The target is an HD domain-containing protein from Candidatus Bathyarchaeota: MKEVRGRILAYAREMLKGEGVTGLDHALRVWRWCEFLGGGEGVDMEVLWAAALLHDISIPGSGRQEHHEESARMAEAFLREAGYPGEKVAAVAHAIGSHSRFGGPDPETREAEVLYDADVLDFIGAIGLVRGVARGLQGGGYTGDVARAPELFEEMKATAGVRLHTEKAREIAEDRIRVVEEFIARLKDELEFKC

The starting binder is a nanobody, numbered sequentially along its chain: EVQLQASGGGLVQAGGSLRLSCAASGSDFFFLSVAWYRQSPGKERELVAKSEFDITFYADSVKGRFTISNDAAKNTVDLQMNSLKPEDTAVYYCNAQVLDFGSKSIRTLEVWGQGTQVTVSS

The two are predicted to dock like this:
Amino acid sequence: MKEVRGRILAYAREMLKGEGVTGLDHALRVWRWCEFLGGGEGVDMEVLWAAALLHDISIPGSGRQEHHEESARMAEAFLREAGYPGEKVAAVAHAIGSHSRFGGPDPETREAEVLYDADVLDFIGAIGLVRGVARGLQGGGYTGDVARAPELFEEMKATAGVRLHTEKAREIAEDRIRVVEEFIARLKDELEFKC
Amino acid sequence: EVQLQASGGGLVQAGGSLRLSCAASGSDFFFLSVAWYRQSPGKERELVAKSEFDITFYADSVKGRFTISNDAAKNTVDLQMNSLKPEDTAVYYCNAQVLDFGSKSIRTLEVWGQGTQVTVSS
């Protein structure tokens, strides 16, 4: 298992090389959320390790559209070649395939629910504000116009309105949404020269 | 369990060099990040150098003089300190975030080493 665990990390590092918004750092933050959200008995941390590290691996080659499907396919192929336990591959592929709020199947396992929540948490709060600007610029949906930044951040807040599956994630999301709301309010005040 | 042991401290004249080394015990882990901190008497512990995802950070006071590295084969975190100044006198601590594969499941741990004294005479 040590060897396969390390091969997953090495593969993710290579596939995500050069990515700023959905890079290895994002994958490892999602893993840290998976550790927190899935803490205790009942979730398979080996499934979560593989799923967290590999959930975005298709983005550098194929972009964000349907990345959950393509990343799941790529992860399955890699894990079978790397000697990952064959009985766990389907659970990893399902978790990756169901992590997107904008398509694909609903999460049907506890591991998939934890991954979903972990990914949402890294899209909101202070980290989410920074990543949201960078993502908007990369995708062409945001030009850097400060007057329109509140609209961008309201879309991030609406994303956090998606039903989360774990109580721990709901509690964290509540706090992170508050940070975004406070930031939007302050930004509007600054734009109106009220502070 | 993963433990860090720091070594390489000592007394050196200004302008000299030292190499600090932090050896990790255990065989079932990977470094996610490695760092060196230092603490002078009466001051708070400050970050000196950090390496994470092949990106390095150095405090402004040591930039260009210190180099952090790790050797996955030897499980060490090293700090090469050149052009030492009396102001570099401090207790130096190594720190790492590690993926611990030694249990039934993977977990991430933060580990601190014991401090090692560096004294730079003028």

All structures and binding effects described here are predicted by computer, and none has been measured.

What happens with T108->V in the binder's CDR3? T108 hydrogen-bonds to the target's W31 and E35, makes a backbone bond to E35 and rests against R32. The design ranks far worse than the start, with no reliable binding pose. Valine has nearly the same shape but lacks the hydroxyl, so the side-chain hydrogen bonds are probably essential.

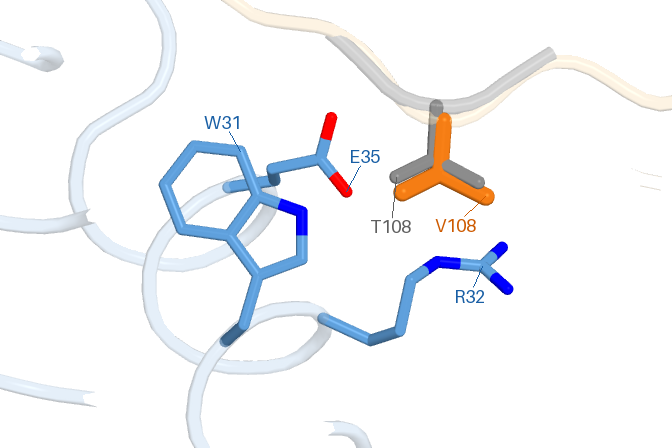
T108->V laid onto the earlier pose near W31, R32 and E35, with the old side chain gray, the new one orange and target residues blue. In every panel, a dashed line is a polar contact in that particular model; only those that persist from model to model count as bonds in the text.

How do F53->V in CDR2 and I106->V in CDR3 fare together? F53 lies against the target's D25 and L28, and I106 against R5, W31, E46 and W49. The ranking is about the same, and neither substitution is kept. V53 touches target L24 instead, while V106 retains all but E46. Smaller hydrophobic side chains seem tolerable, though the two effects could offset each other.

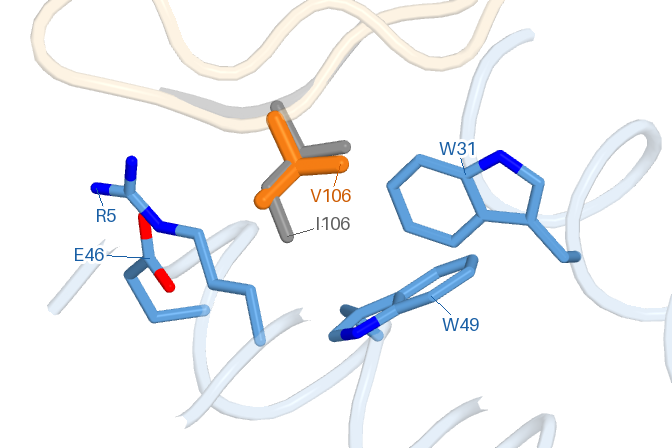
I106->V with target R5, W31, E46 and W49.

What does K104->T do in CDR3? The lysine only grazes the target's R5 and E46. This design ranks better and becomes the best design so far. Threonine grazes the same two residues, so contacts do not explain the gain. Removing a positive charge near R5 may help.

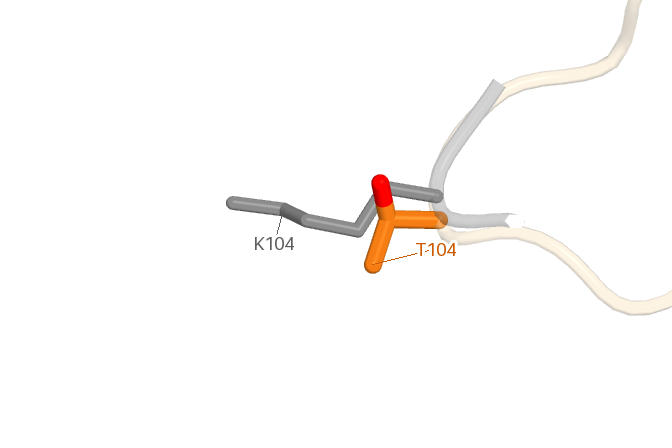
K104->T, with no target residue close enough to be drawn.

With T104 in place, what comes of D28->Y in CDR1 plus L99->W in CDR3? D28 now just brushes the target's K2, and L99 sits against W31 and W49. The pair ranks far worse and yields no dependable pose. Tryptophan might crowd the two target rings, or the loss of aspartate might matter, but this design cannot separate the two.

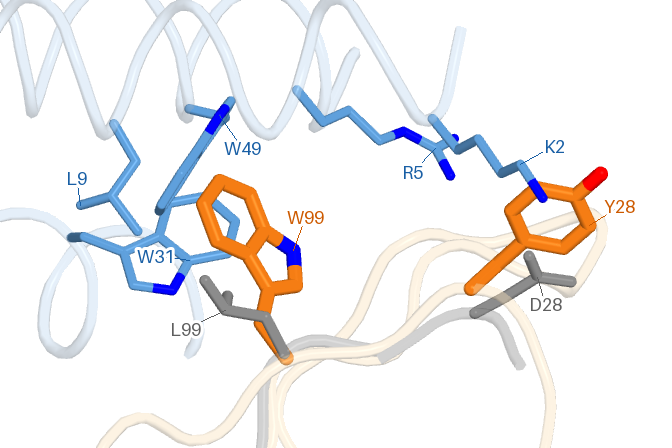
L99->W and D28->Y laid onto the earlier pose, with target K2, R5, L9, W31 and W49.

How does S103->D play out in CDR3? The serine makes only glancing contact with the target's R5. The result ranks worse than the best design so far. D103 finds no lasting partner, although the binder's F30 gains contact with R5. An unpaired charge may suit this loop less well than a small neutral group.

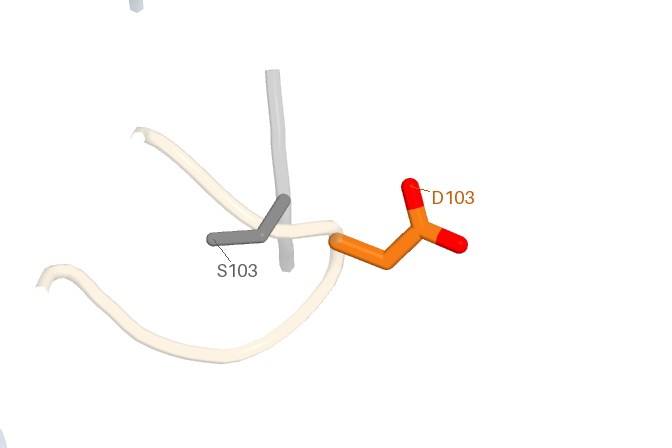
S103->D, with no target residue near enough to be shown.

What about D28->S by itself? The aspartate's only contact is its light touch on target K2. The design ranks far worse, and no convincing pose emerges. So faint a contact hardly explains this. D28 does form a salt bridge with K2 in the starting design, so its charge may matter, or it may help shape CDR1.

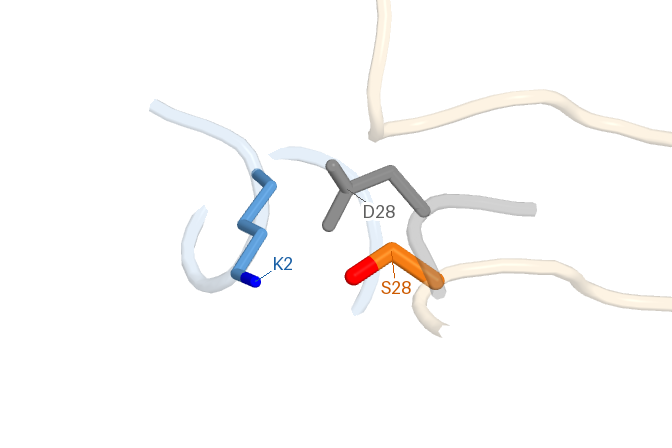
D28->S laid onto the earlier pose, beside target K2.

And D28->P? The same aspartate at the edge of target K2 is replaced, this time by a rigid ring. Again the design ranks far worse, without a credible pose. Proline restricts the backbone, but flexible serine fares similarly, so the likelier common cause is the missing aspartate.

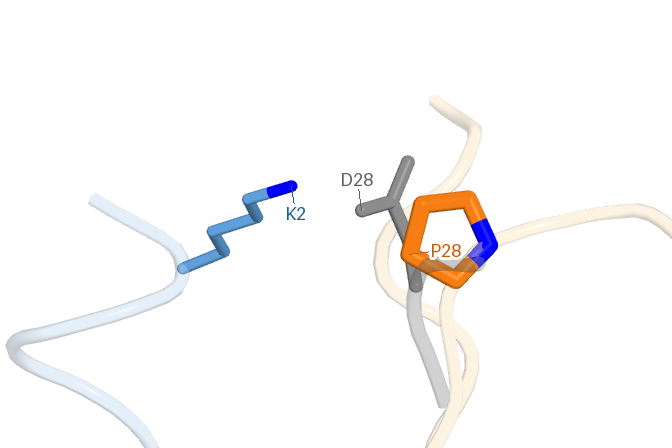
D28->P placed on the earlier pose, next to target K2.

What follows from E52->Y in CDR2 together with Q97->L in CDR3? E52 has no regular contact with the target, and Q97 only skims R32. This combination ranks better, and both substitutions are carried forward. Y52 still has no steady partner and L97 still skims R32. The effect may be indirect, through the way the loops sit, and neither substitution can be credited alone.

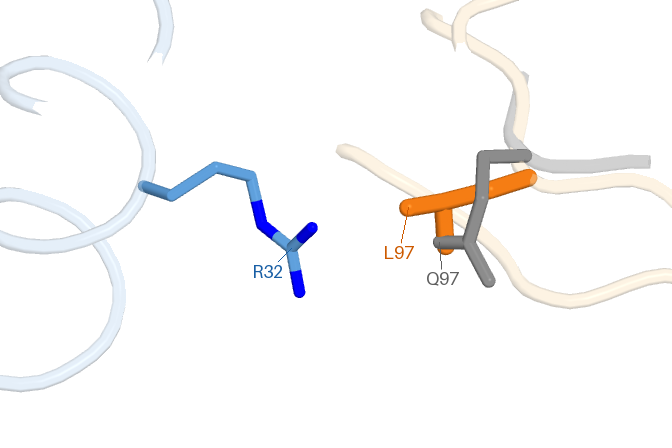
Q97->L beside target R32.

On this new background, what does S103->D do? S103 now makes a backbone hydrogen bond to the target's R5. The substitution leaves the design ranking worse. D103 lies against target K2 and forms a salt bridge with it, and the binder's G102 picks up a backbone bond to R5. However, the binder's F101 loses its own bond to R5 and its contact with L9, and L99 leaves W31. The new charge pair appears to cost more in loop fit than it returns.

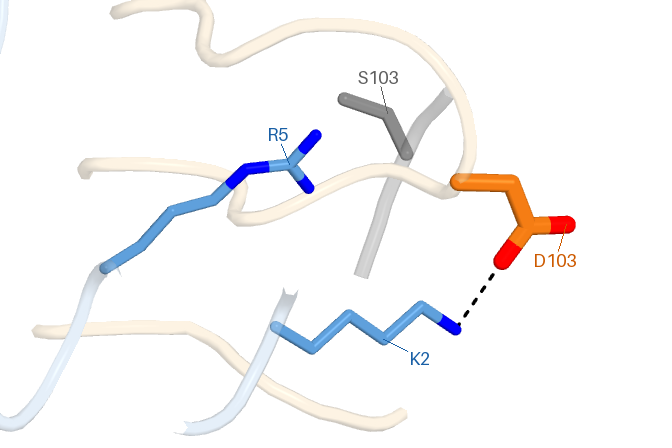
S103->D with target K2 and R5.

How does the binder respond to L32->R in CDR1 with S103->K? L32 rests on the target's L28, and S103 has its backbone bond to R5. The design ranks far worse, and its pose cannot be predicted with confidence. Both substitutions bring positive charge toward an arginine-rich surface, and one also removes a leucine-to-leucine contact. Either could be responsible.

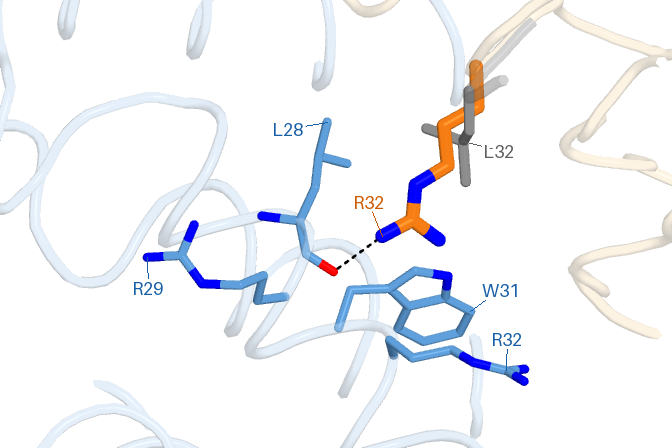
L32->R with target L28, R29, W31 and R32.

What if D28->Y is paired with F101->D in CDR3? Here D28 has a salt bridge with the target's K2. F101 lies against R5, G6, L9 and W49, and its backbone bonds to R5. The pair ranks far worse than the best design so far. Y28 makes a backbone bond to K2, D101 forms a salt bridge with R5, and the binder's F29 meets both target residues. Gone are the phenyl ring's packing, L32's contact with target L28, and the backbone bonds from S103 and T104 to R5. A salt bridge probably cannot replace that ring, though losing D28 could also account for the drop.

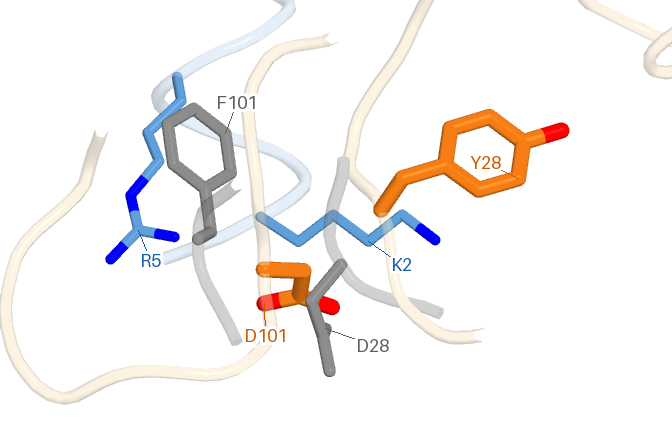
F101->D and D28->Y with target K2 and R5, the old binder laid onto the new pose.

Where does F53->L lead? The phenylalanine in CDR2 lies against the target's D25 and L28. With leucine the design ranks better, making it the best design so far. L53 keeps both contacts, so the reason is not evident from them. Leucine may fit more comfortably than a flat ring while still reaching the residues that the shorter valine left.

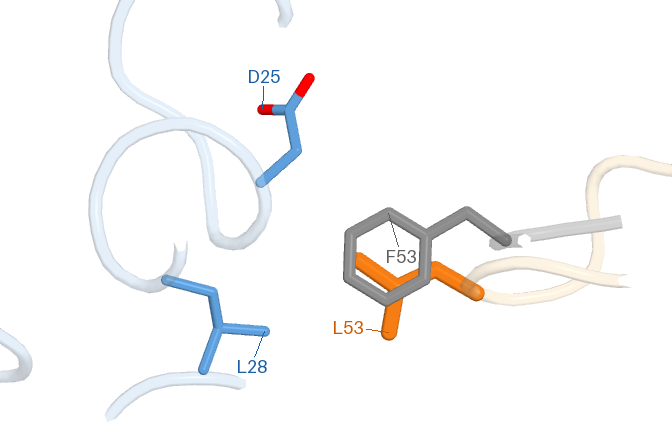
F53->L with target D25 and L28.

With L53 carried forward, what is the effect of I106->S? I106 nestles against the target's R5, W31 and W49, and its backbone bonds to E46. This one ranks far worse, with no trustworthy pose. Since valine was tolerated here in a paired design, the two tryptophans probably need a hydrophobic partner, which serine cannot supply.

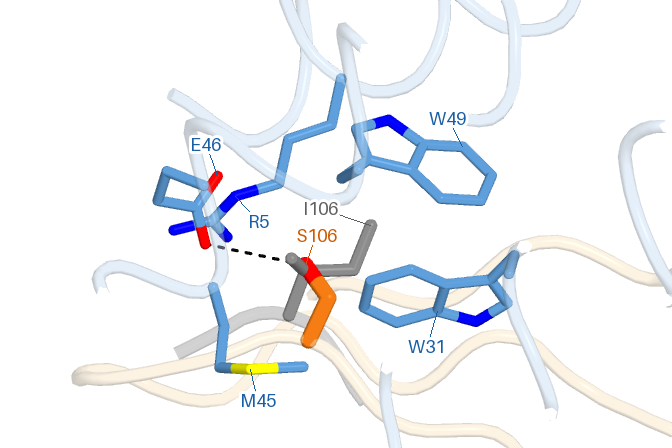
I106->S with target R5, W31, M45, E46 and W49.

How does S103->D fare alongside L53? The serine still holds its backbone bond to target R5. Once more the design ranks worse. D103 forms a salt bridge with K2, while the binder's F101 loses target L9 and I106 loses its backbone bond to E46. Aspartate has lowered the ranking with or without a salt bridge, which suggests that it unsettles this part of CDR3.

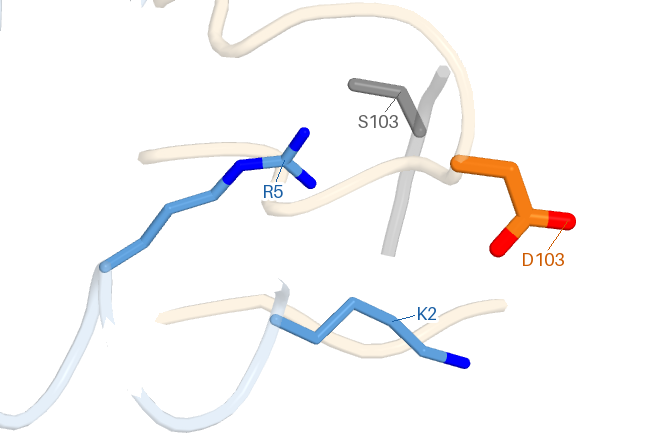
S103->D near target K2 and R5.

What does F101->Y change? F101 packs against the target's R5, G6, L9 and W49, with a backbone bond to R5. The added hydroxyl makes the design rank far worse. Y101 keeps its interactions with R5 and G6 but loses L9 and W49, and the binder's I106 no longer bonds to E46. The ring's tip likely occupies a snug hydrophobic spot that cannot accommodate a polar group.

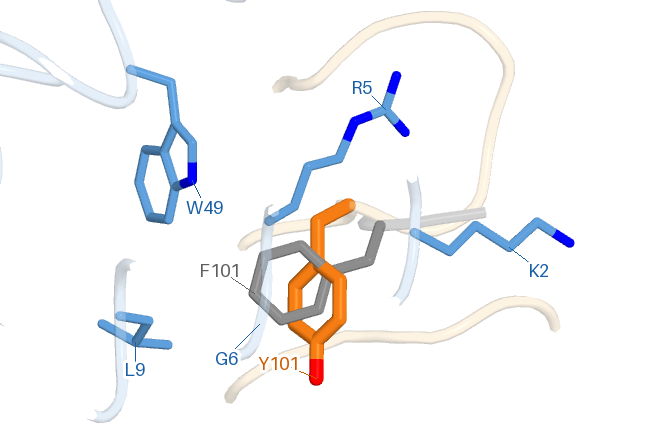
F101->Y with target K2, R5, G6, L9 and W49.

What is the result of S105->N in CDR3? S105 sits at the fringe of the target's R5, M45 and E46. The ranking is essentially unchanged, and serine stays. N105 brushes only R5, while the binder's I106 gains contact with M45 and gives up its backbone bond to E46. This peripheral position seems to have room for another small polar residue.

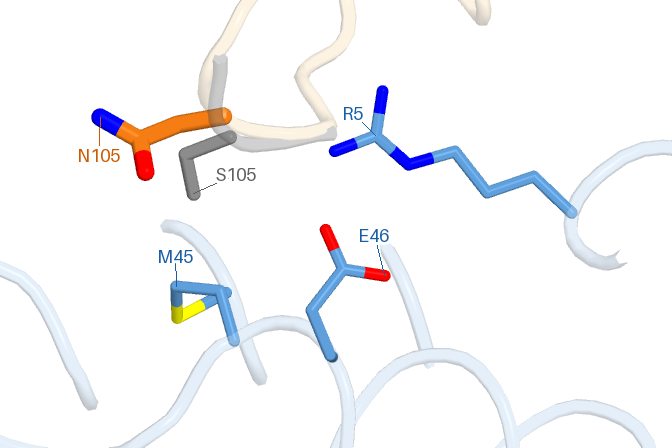
S105->N with target R5, M45 and E46.

How about D54->E in CDR2? In the best design so far, D54 has no consistent target contact. The design ranks about level with it and is not adopted. The longer glutamate does reach the target's R13 and forms a salt bridge. If that bridge is exposed, competition from water could explain why it adds so little.

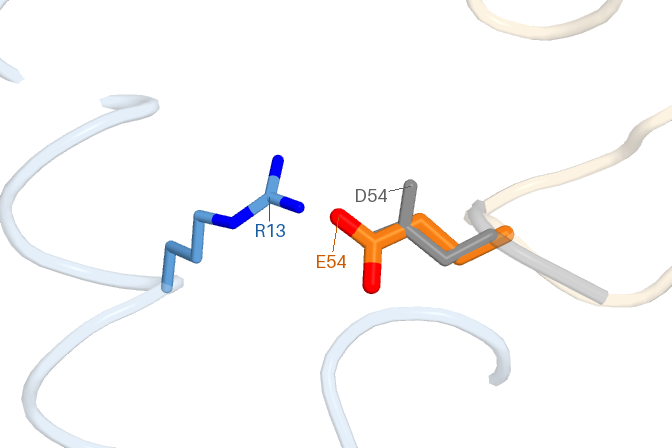
D54->E with target R13.

What happens with S105->G? The serine is again in only marginal contact with target R5, M45 and E46. Glycine ranks worse and is not kept. G105 has no stable contact, and the binder shifts: D28 and F30 settle against target K2, F30 trades L9 for G6, and F101 loses both G6 and L9. Because asparagine was tolerated, the likely problem is glycine's extra backbone freedom, which may loosen the loop that positions F101.

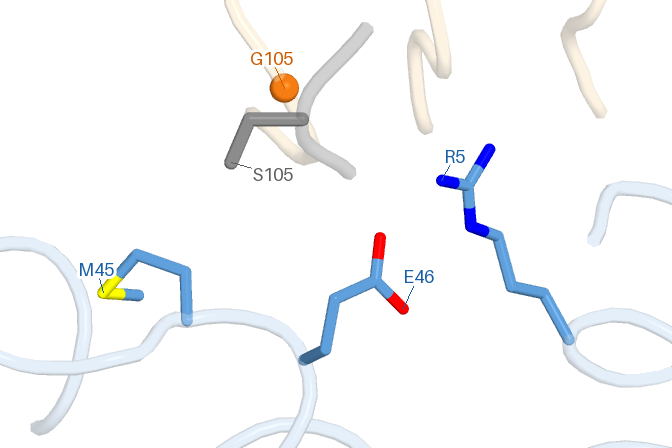
S105->G with target R5, M45 and E46.

Which design comes out best overall? It carries K104->T, E52->Y, Q97->L and F53->L, and ranks far better than the start, with a moderately confident predicted interface.

Its sequence is: EVQLQASGGGLVQAGGSLRLSCAASGSDFFFLSVAWYRQSPGKERELVAKSYLDITFYADSVKGRFTISNDAAKNTVDLQMNSLKPEDTAVYYCNALVLDFGSTSIRTLEVWGQGTQVTVSS

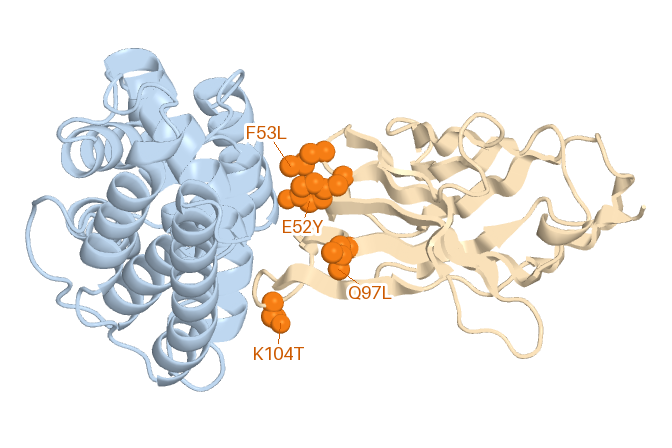
The final complex, with the target pale blue, the binder pale orange and the side chains that differ from the start as orange spheres.

What does this target want from a binder? The predictions favor a CDR3 that sets hydrophobic side chains against the target's helices and secures them with hydrogen bonds. Binder position 101 favors phenylalanine against target R5, G6, L9 and W49. Position 106 needs a branched hydrophobic residue beside W31 and W49, and position 108 favors threonine, whose hydroxyl can bond to W31 and E35. The backbone of binder residues 101, 103 and 104 holds target R5, with serine favored at 103, threonine at 104 and serine or asparagine at 105.

Around this core, the binder's L99 meets target W49, F30 covers L9 and R13, L32 meets L28, and leucine is preferred at 53 against D25 and L28. Y52 and L97 are favored as a pair, and D28 is worth keeping despite its variable contact with target K2.

The predictions argue against polar groups at 101 or 106, removing the hydroxyl at 108, aspartate at 103 and glycine at 105. They also give little reason to chase salt bridges, since no substitution that creates one here improves the ranking.